# Substitutions in a minibinder against the toxin RelE

Target, the addiction module toxin RelE: MQVIFDDRGCKSFFKKYNRQKKIIKDLIEKAIVKEVTTGMTKIKLASRKRIKGQKIYEFRLNLGTIGSARIAFSVFKDQATIYFISKDIEKASFSKAFEKILR

Starting minibinder, 86 residues: HKKPISDDDFDVAILKLQAKVQFPDDPEARRIAAEGVKMLEDFGVDEGKLDELLQAKKKQGGVNDENIAADKKVYVISKAEALALQ

Modelled complex:
Amino acid sequence: MQVIFDDRGCKSFFKKYNRQKKIIKDLIEKAIVKEVTTGMTKIKLASRKRIKGQKIYEFRLNLGTIGSARIAFSVFKDQATIYFISKDIEKASFSKAFEKILR
Amino acid sequence: HKKPISDDDFDVAILKLQAKVQFPDDPEARRIAAEGVKMLEDFGVDEGKLDELLQAKKKQGGVNDENIAADKKVYVISKAEALALQ
Repeated sequence: MQVIFDDRGCKSFFKKYNRQKKIIKDLIEKAIVKEVTTGMTKIKLASRKRIKGQKIYEFRLNLGTIGSARIAFSVFKDQATIYFISKDIEKASFSKAFEKILR
Repeated sequence: HKKPISDDDFDVAILKLQAKVQFPDDPEARRIAAEGVKMLEDFGVDEGKLDELLQAKKKQGGVNDENIAADKKVYVISKAEALALQ
């Protein structure tokens, strides 16, 4: 599965965690593959809006001593696109920030 | 005596160990965790120092298990989980 990180929503997170970027990307990819292979039955929507007709999902990822982050992504065929990464663990605040990026 | 581990290098090492915790059935996650163990060894971080560093990071984060909702995870790897990779 190909995983693409959209710069608009991901750049600031990776700028802050530049030293950890490679391992964080690896963990995100593994988490997405796991959700796709399990049918995405327990994952929630990040927004009521769609991008290119695709639903946008969100999940939380444990990043060890850095803490948790929420990720917004969509899947089309064999490609996942990560639109937004934030340390804002509250769902309402995350959704609000993500919808601002979508505008 | 090896050079002191930076906060960033420590965070990377623990992230690598966390890969095995979160994805225990993934062979690549186990290889990544072995890399984390080697990083800690290369920096001279033994069991006692690891526990001290983890406790310091936990206090710095300001989060405890009592505040965790079922759908939220916090950045905690147990001492036992970290040491199981050695």

The site on RelE has a helical face, where nonpolar I23, I24, L27 and A31 lie between R19 and Q20 at one end and K30 and K34 at the other. Beside it runs a segment of strand and loop, N62 to G67. Every structure and binding outcome described here is a computational prediction, not a measurement.

At the start, binder helix 1 lies across this site, with L15 against target Q20, I23, I24 and L63. Binder D8, D11 and Q22 form hydrogen bonds to target Q20, T65 and the N62 backbone, respectively. Beyond the helix, binder F23, D26 and E28 gather around target K30.

## Helix 4 and the edges of the site

The starting sequence is the first reference. Y75->F, in binder helix 4, is predicted to impair binding. Either ring only grazes target N62, but without the hydroxyl the binder settles differently, separating binder D11 from target I66 and binder K57 from target T65.

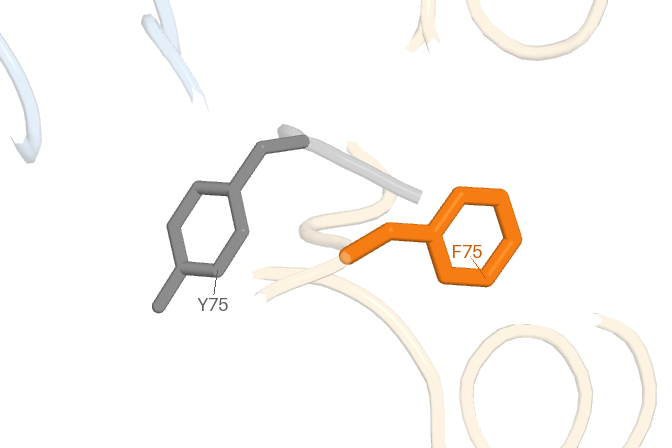
Y75->F with the old binder overlaid on the new pose, old side chain gray and new orange; target residues, blue in close-ups, are too distant to appear. These views use one predicted model apiece and draw its polar contacts as dashes; the text follows the consensus of the predictions, so the two can differ.

Y75->L also gives a poorer predicted binder. Leucine brushes target G64 instead of N62, the binder moves, and its K57 again leaves target T65. Since neither nonpolar replacement matches tyrosine, its hydroxyl-bearing ring may help position the binder.

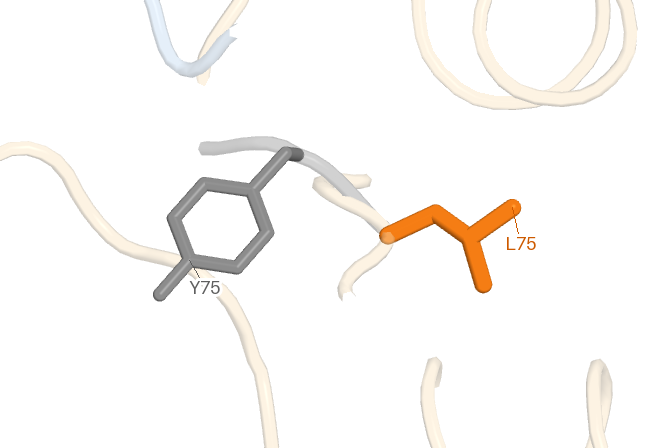
Y75->L, with the old binder overlaid on the new pose and no target residue in range.

Combining D9->E in helix 1 with D51->E in helix 3 is predicted to be severely damaging. Binder position 9 gains a marginal contact with target R19, position 51 stays off the target, and binder K57 loses target T65. These small changes do not readily explain so large a decline, and neither substitution is tested alone.

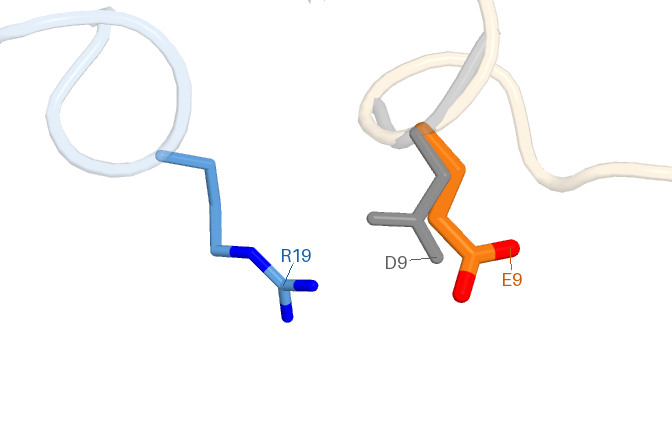
D9->E, shown with target R19.

With K72->Q in helix 4, predicted binding is weaker. The lysine skims target R60, whereas glutamine lightly meets target A31, R60, L61 and N62 in an altered pose. Binder I14 and K57 come off target T65, and binder Q22 loses its hydrogen bond to the target backbone. The glancing new contacts apparently do not repay these losses.

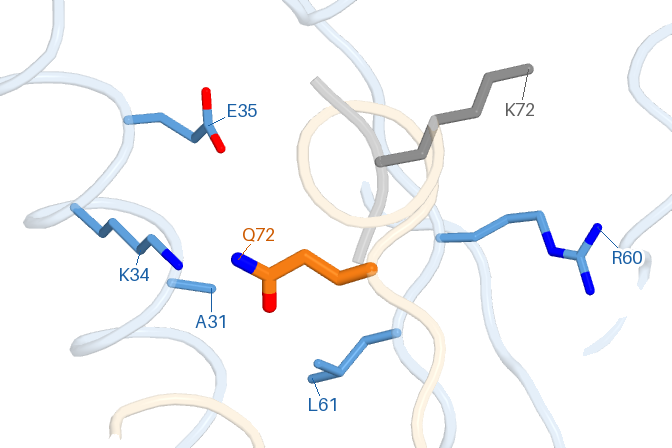
K72->Q, with the old binder overlaid on the new pose, beside target A31, K34, E35, R60 and L61.

## Helix 1 and the surrounding surface

A19->M, in helix 1, is predicted to improve binding. Alanine scarcely reaches target L27, while methionine lies against target I23, D26, L27 and K30. Its long, flexible side chain probably fills space over the hydrophobic face that a methyl group leaves empty. Binder V12 also gains target I23, and binder D8 takes over from L15 in packing against target Q20. This design becomes the reference.

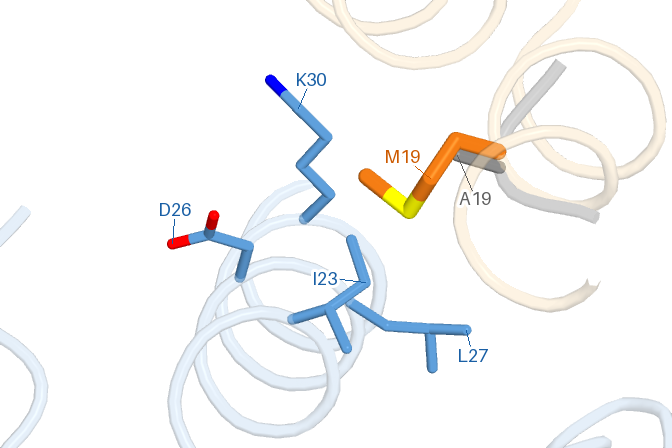
A19->M among target I23, D26, L27 and K30.

E47->A, in helix 3, is predicted to be deleterious. Neither side chain holds a contact with RelE, yet the binder repositions: its D11 and A29 gain packing against target Q20 and K30, while its D8 and L15 lose packing against target Q20 and L27. The effect is presumably indirect.

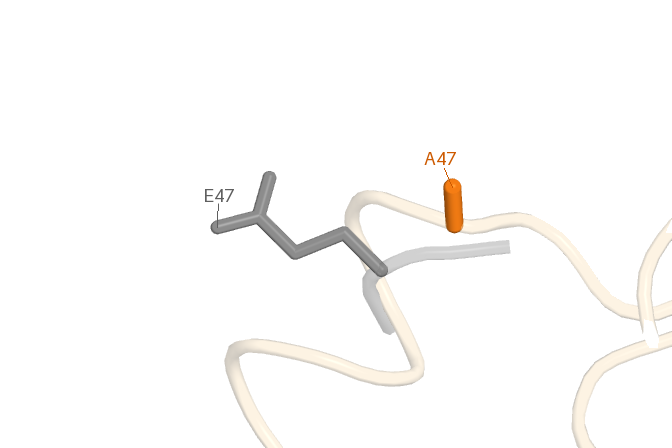
E47->A, with the old binder superposed on the new pose and no target residue nearby.

E66->Q, in helix 4, is predicted to be neutral. The position stays clear of RelE with or without its charge. Binder K72 comes near the similarly charged target R60, and binder L15 loses target I24 and L27, with no evident net cost. The substitution is not carried forward.

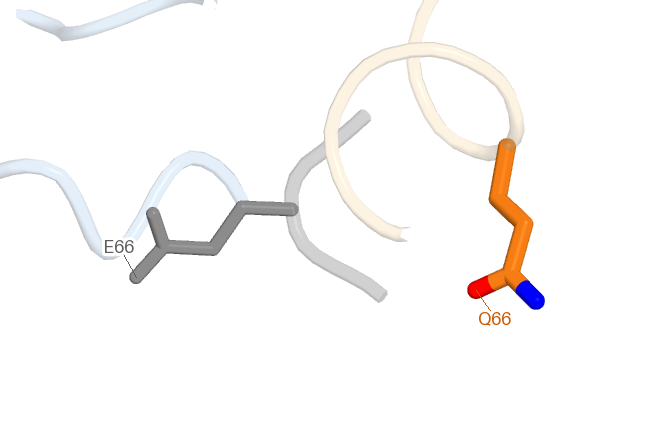
E66->Q, with the old binder superposed on the new pose and no target residue close enough to draw.

The design with D9->Y in helix 1 and N64->W in a loop is a poorer predicted binder. In the current reference, binder D9 forms a salt bridge with target R19, which uncharged tyrosine cannot keep. Neither new aromatic residue finds a lasting contact, and binder L15 loses target L27. The missing charge pair is a plausible cause, though the tryptophan may contribute.

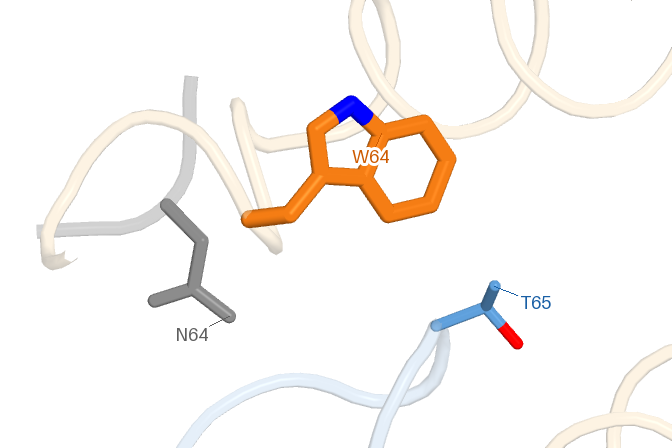
N64->W near target T65, with the old binder overlaid on the new pose.

K16->E reverses a charge on helix 1 and weakens predicted binding. Both side chains rest against target I23, so the contact changes lie elsewhere. Binder D11 and V12 gain packing with target Q20 and R19, but binder L15 loses target I24 and L27, and the bond from binder Q22 to the target N62 backbone breaks. The reversal may subtly alter how the helix sits.

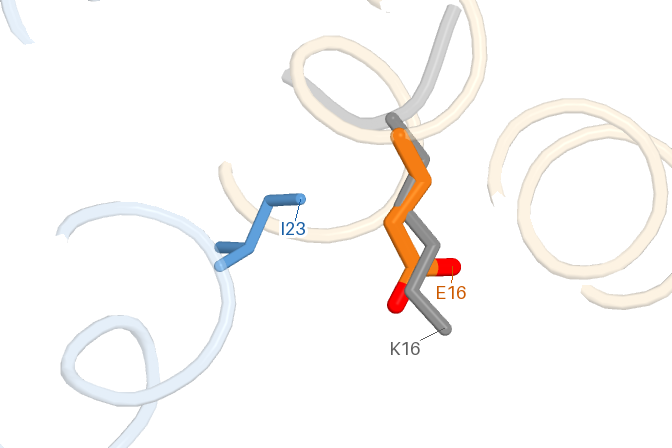
K16->E beside target I23.

## Helix 2 and the patch around target K30

Together, F23->V in the loop after helix 1 and E28->V in helix 2 are predicted to impair binding. Phenylalanine spans target K30, A31 and K34, whereas valine at that position reaches only K30. At binder position 28, the salt bridge to K30 gives way to a faint contact. Binder Q18 and Q22 find new packing, but Q22 loses its hydrogen bond. Reduced coverage and lost charge pairing could both matter.

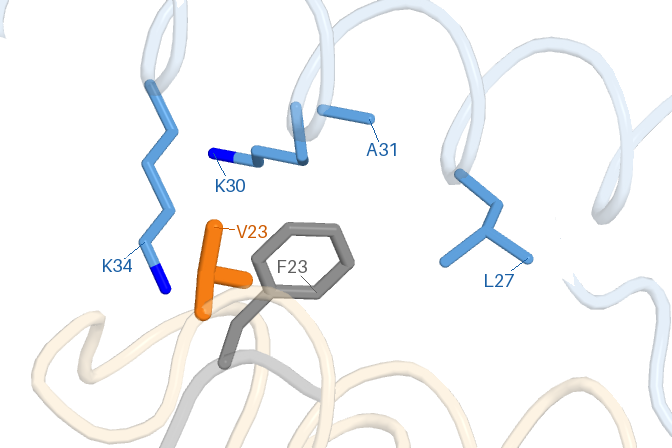
F23->V with target L27, K30, A31 and K34.

F43->Y, in helix 2, is predicted to be beneficial. Neither ring engages RelE and the interface contacts are unchanged, so they offer no explanation. The added hydroxyl might suit the binder's own structure. Y43 joins M19 in the reference.

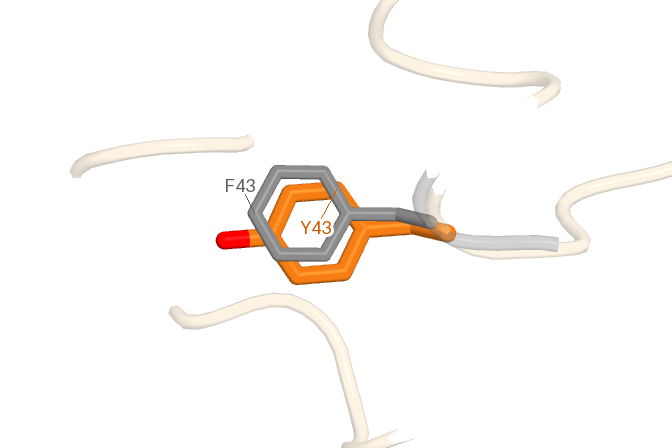
F43->Y, with no target residue close enough to draw.

Predicted binding is about the same with E28->Q in helix 2. Glutamine still lies against target K30 and replaces the salt bridge with a hydrogen bond. This suggests that a polar partner of the same length suffices, at least while binder D26 supplies a nearby negative charge. The reference keeps E28.

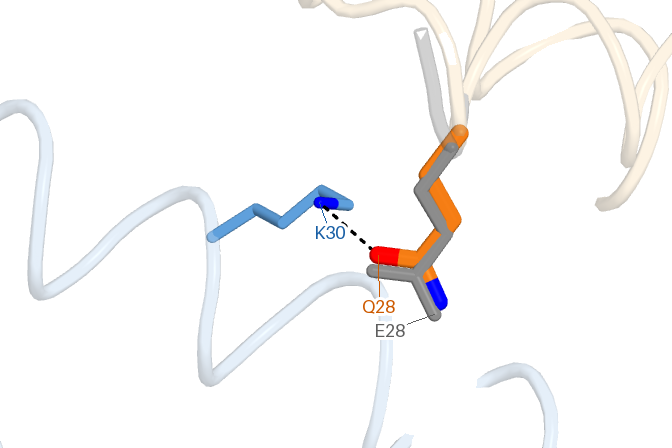
E28->Q beside target K30.

## The hydrophobic face

L15->P, in helix 1, is predicted to be highly deleterious. In the reference, leucine nestles among target I23, I24, L27 and L63, linking the helical face to the strand. With proline, the binder cannot be placed reliably, so its contacts are unknown. Proline lacks both leucine's reach and a backbone amide hydrogen, and probably disrupts the helix as well as the packing.

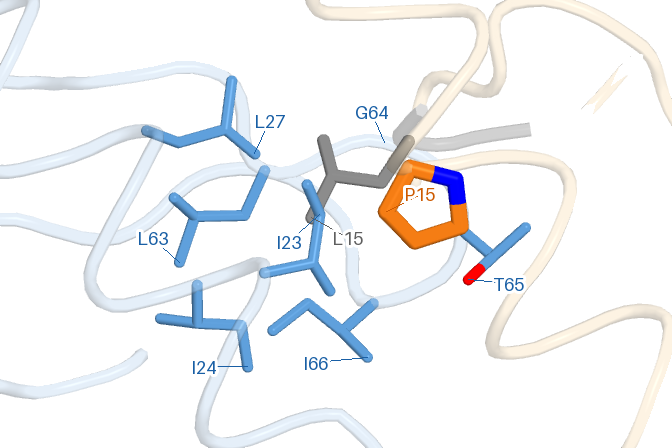
L15->P with target I23, I24, L27 and L63 through I66.

Pairing Q18->A in helix 1 with F23->E in the following loop makes a much poorer predicted binder. Position 18 trades slight contacts with target N62 and G64 for one with L27, and glutamate keeps target K30 but loses A31 and K34. The binder moves, losing its V12 contact with target I23, its Q22 hydrogen bond and its E28 salt bridge. Even near lysines, an acid seems a poor substitute for the ring, though the effect of Q18->A cannot be separated.

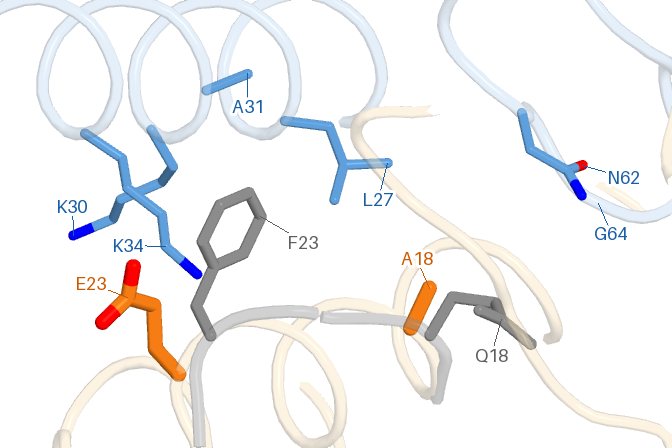
F23->E and Q18->A with target L27, K30, A31, K34, N62 and G64.

F23->L alone leaves predicted binding far weaker. Leucine retains target K30 and K34 but misses A31, and binder D26 loses its salt bridge to K30. Gains elsewhere, including a salt bridge from binder D8 to target R19, do not compensate. Every replacement tried for F23 loses target A31, suggesting that this patch favors the ring's broad, flat shape over hydrophobicity alone.

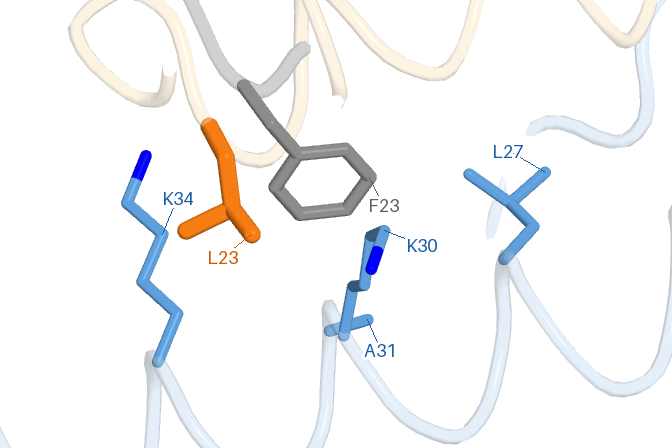
F23->L with target L27, K30, A31 and K34.

## The target strand and loop

L54->S, in helix 3, is predicted to impair binding greatly. Leucine has only a fringe contact with target T65, and serine has no lasting one. Binder D8, L15 and K57 lose packing against target Q20, L27 and T65, respectively. Leucine may support the binder's fold in a way that a small polar residue cannot.

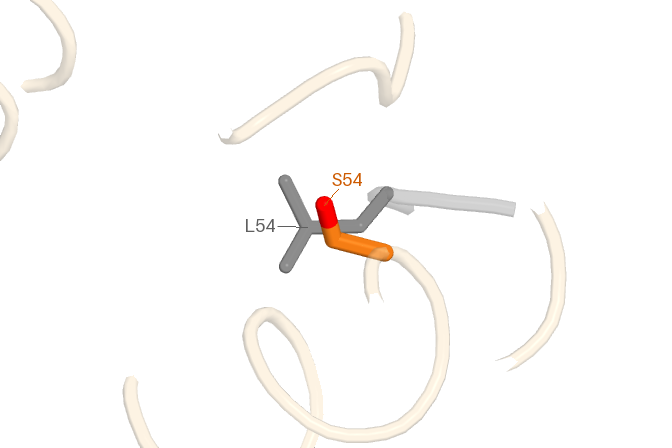
L54->S, with the old binder overlaid on the new pose and no target residue in range.

With K3->G in the N-terminal loop and N67->Q in helix 4, predicted binding is stronger. Glutamine, a methylene longer than asparagine, makes a new hydrogen bond to target N62, while position 3 remains away from RelE. The bond is a plausible source of the gain, but a role for glycine cannot be excluded. Binder L15 loses target L27 here too, so that loss alone is a weak explanation for earlier declines. Both substitutions are kept.

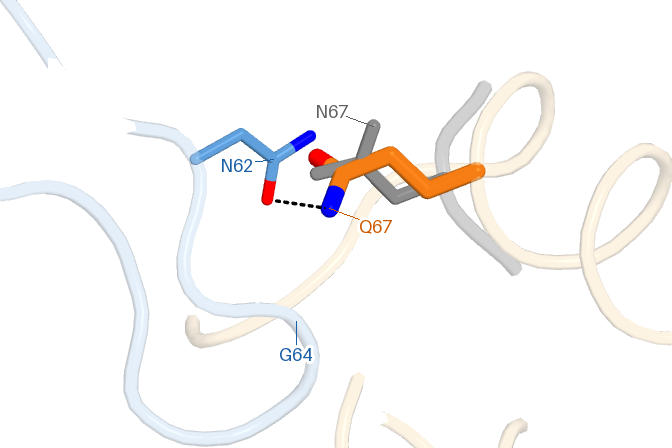
N67->Q with target N62 and G64.

## The whole interface

The best design carries K3->G, A19->M, F43->Y and N67->Q. It is a far better predicted binder than the start, and its interface is modelled with confidence.

Final sequence: HKGPISDDDFDVAILKLQMKVQFPDDPEARRIAAEGVKMLEDYGVDEGKLDELLQAKKKQGGVNDEQIAADKKVYVISKAEALALQ

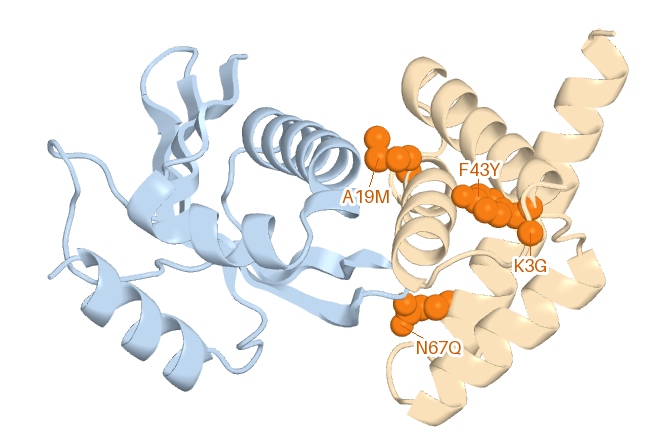
The final complex, with RelE pale blue, the binder pale orange and side chains that differ from the start as orange spheres.

The predictions favor a hydrophobic center on the binder: leucine at 15 against target I23, I24 and L63, a long nonpolar side chain at 19 over target I23 and L27, and phenylalanine at 23 across target K30, A31 and K34.

Polar partners surround that center. Binder D9 pairs with target R19, binder D8 and D11 bond to target Q20, and D11 also bonds to target T65. Binder D26 and E28 meet target K30, with glutamine tolerated at 28, and binder Q22 and Q67 bond to target N62.

The predictions also favor keeping binder K16, Y43, E47, L54, K72 and Y75, although most make little direct contact. They argue against proline at 15, a smaller or acidic residue at 23, and assuming that a position off the interface is free to change.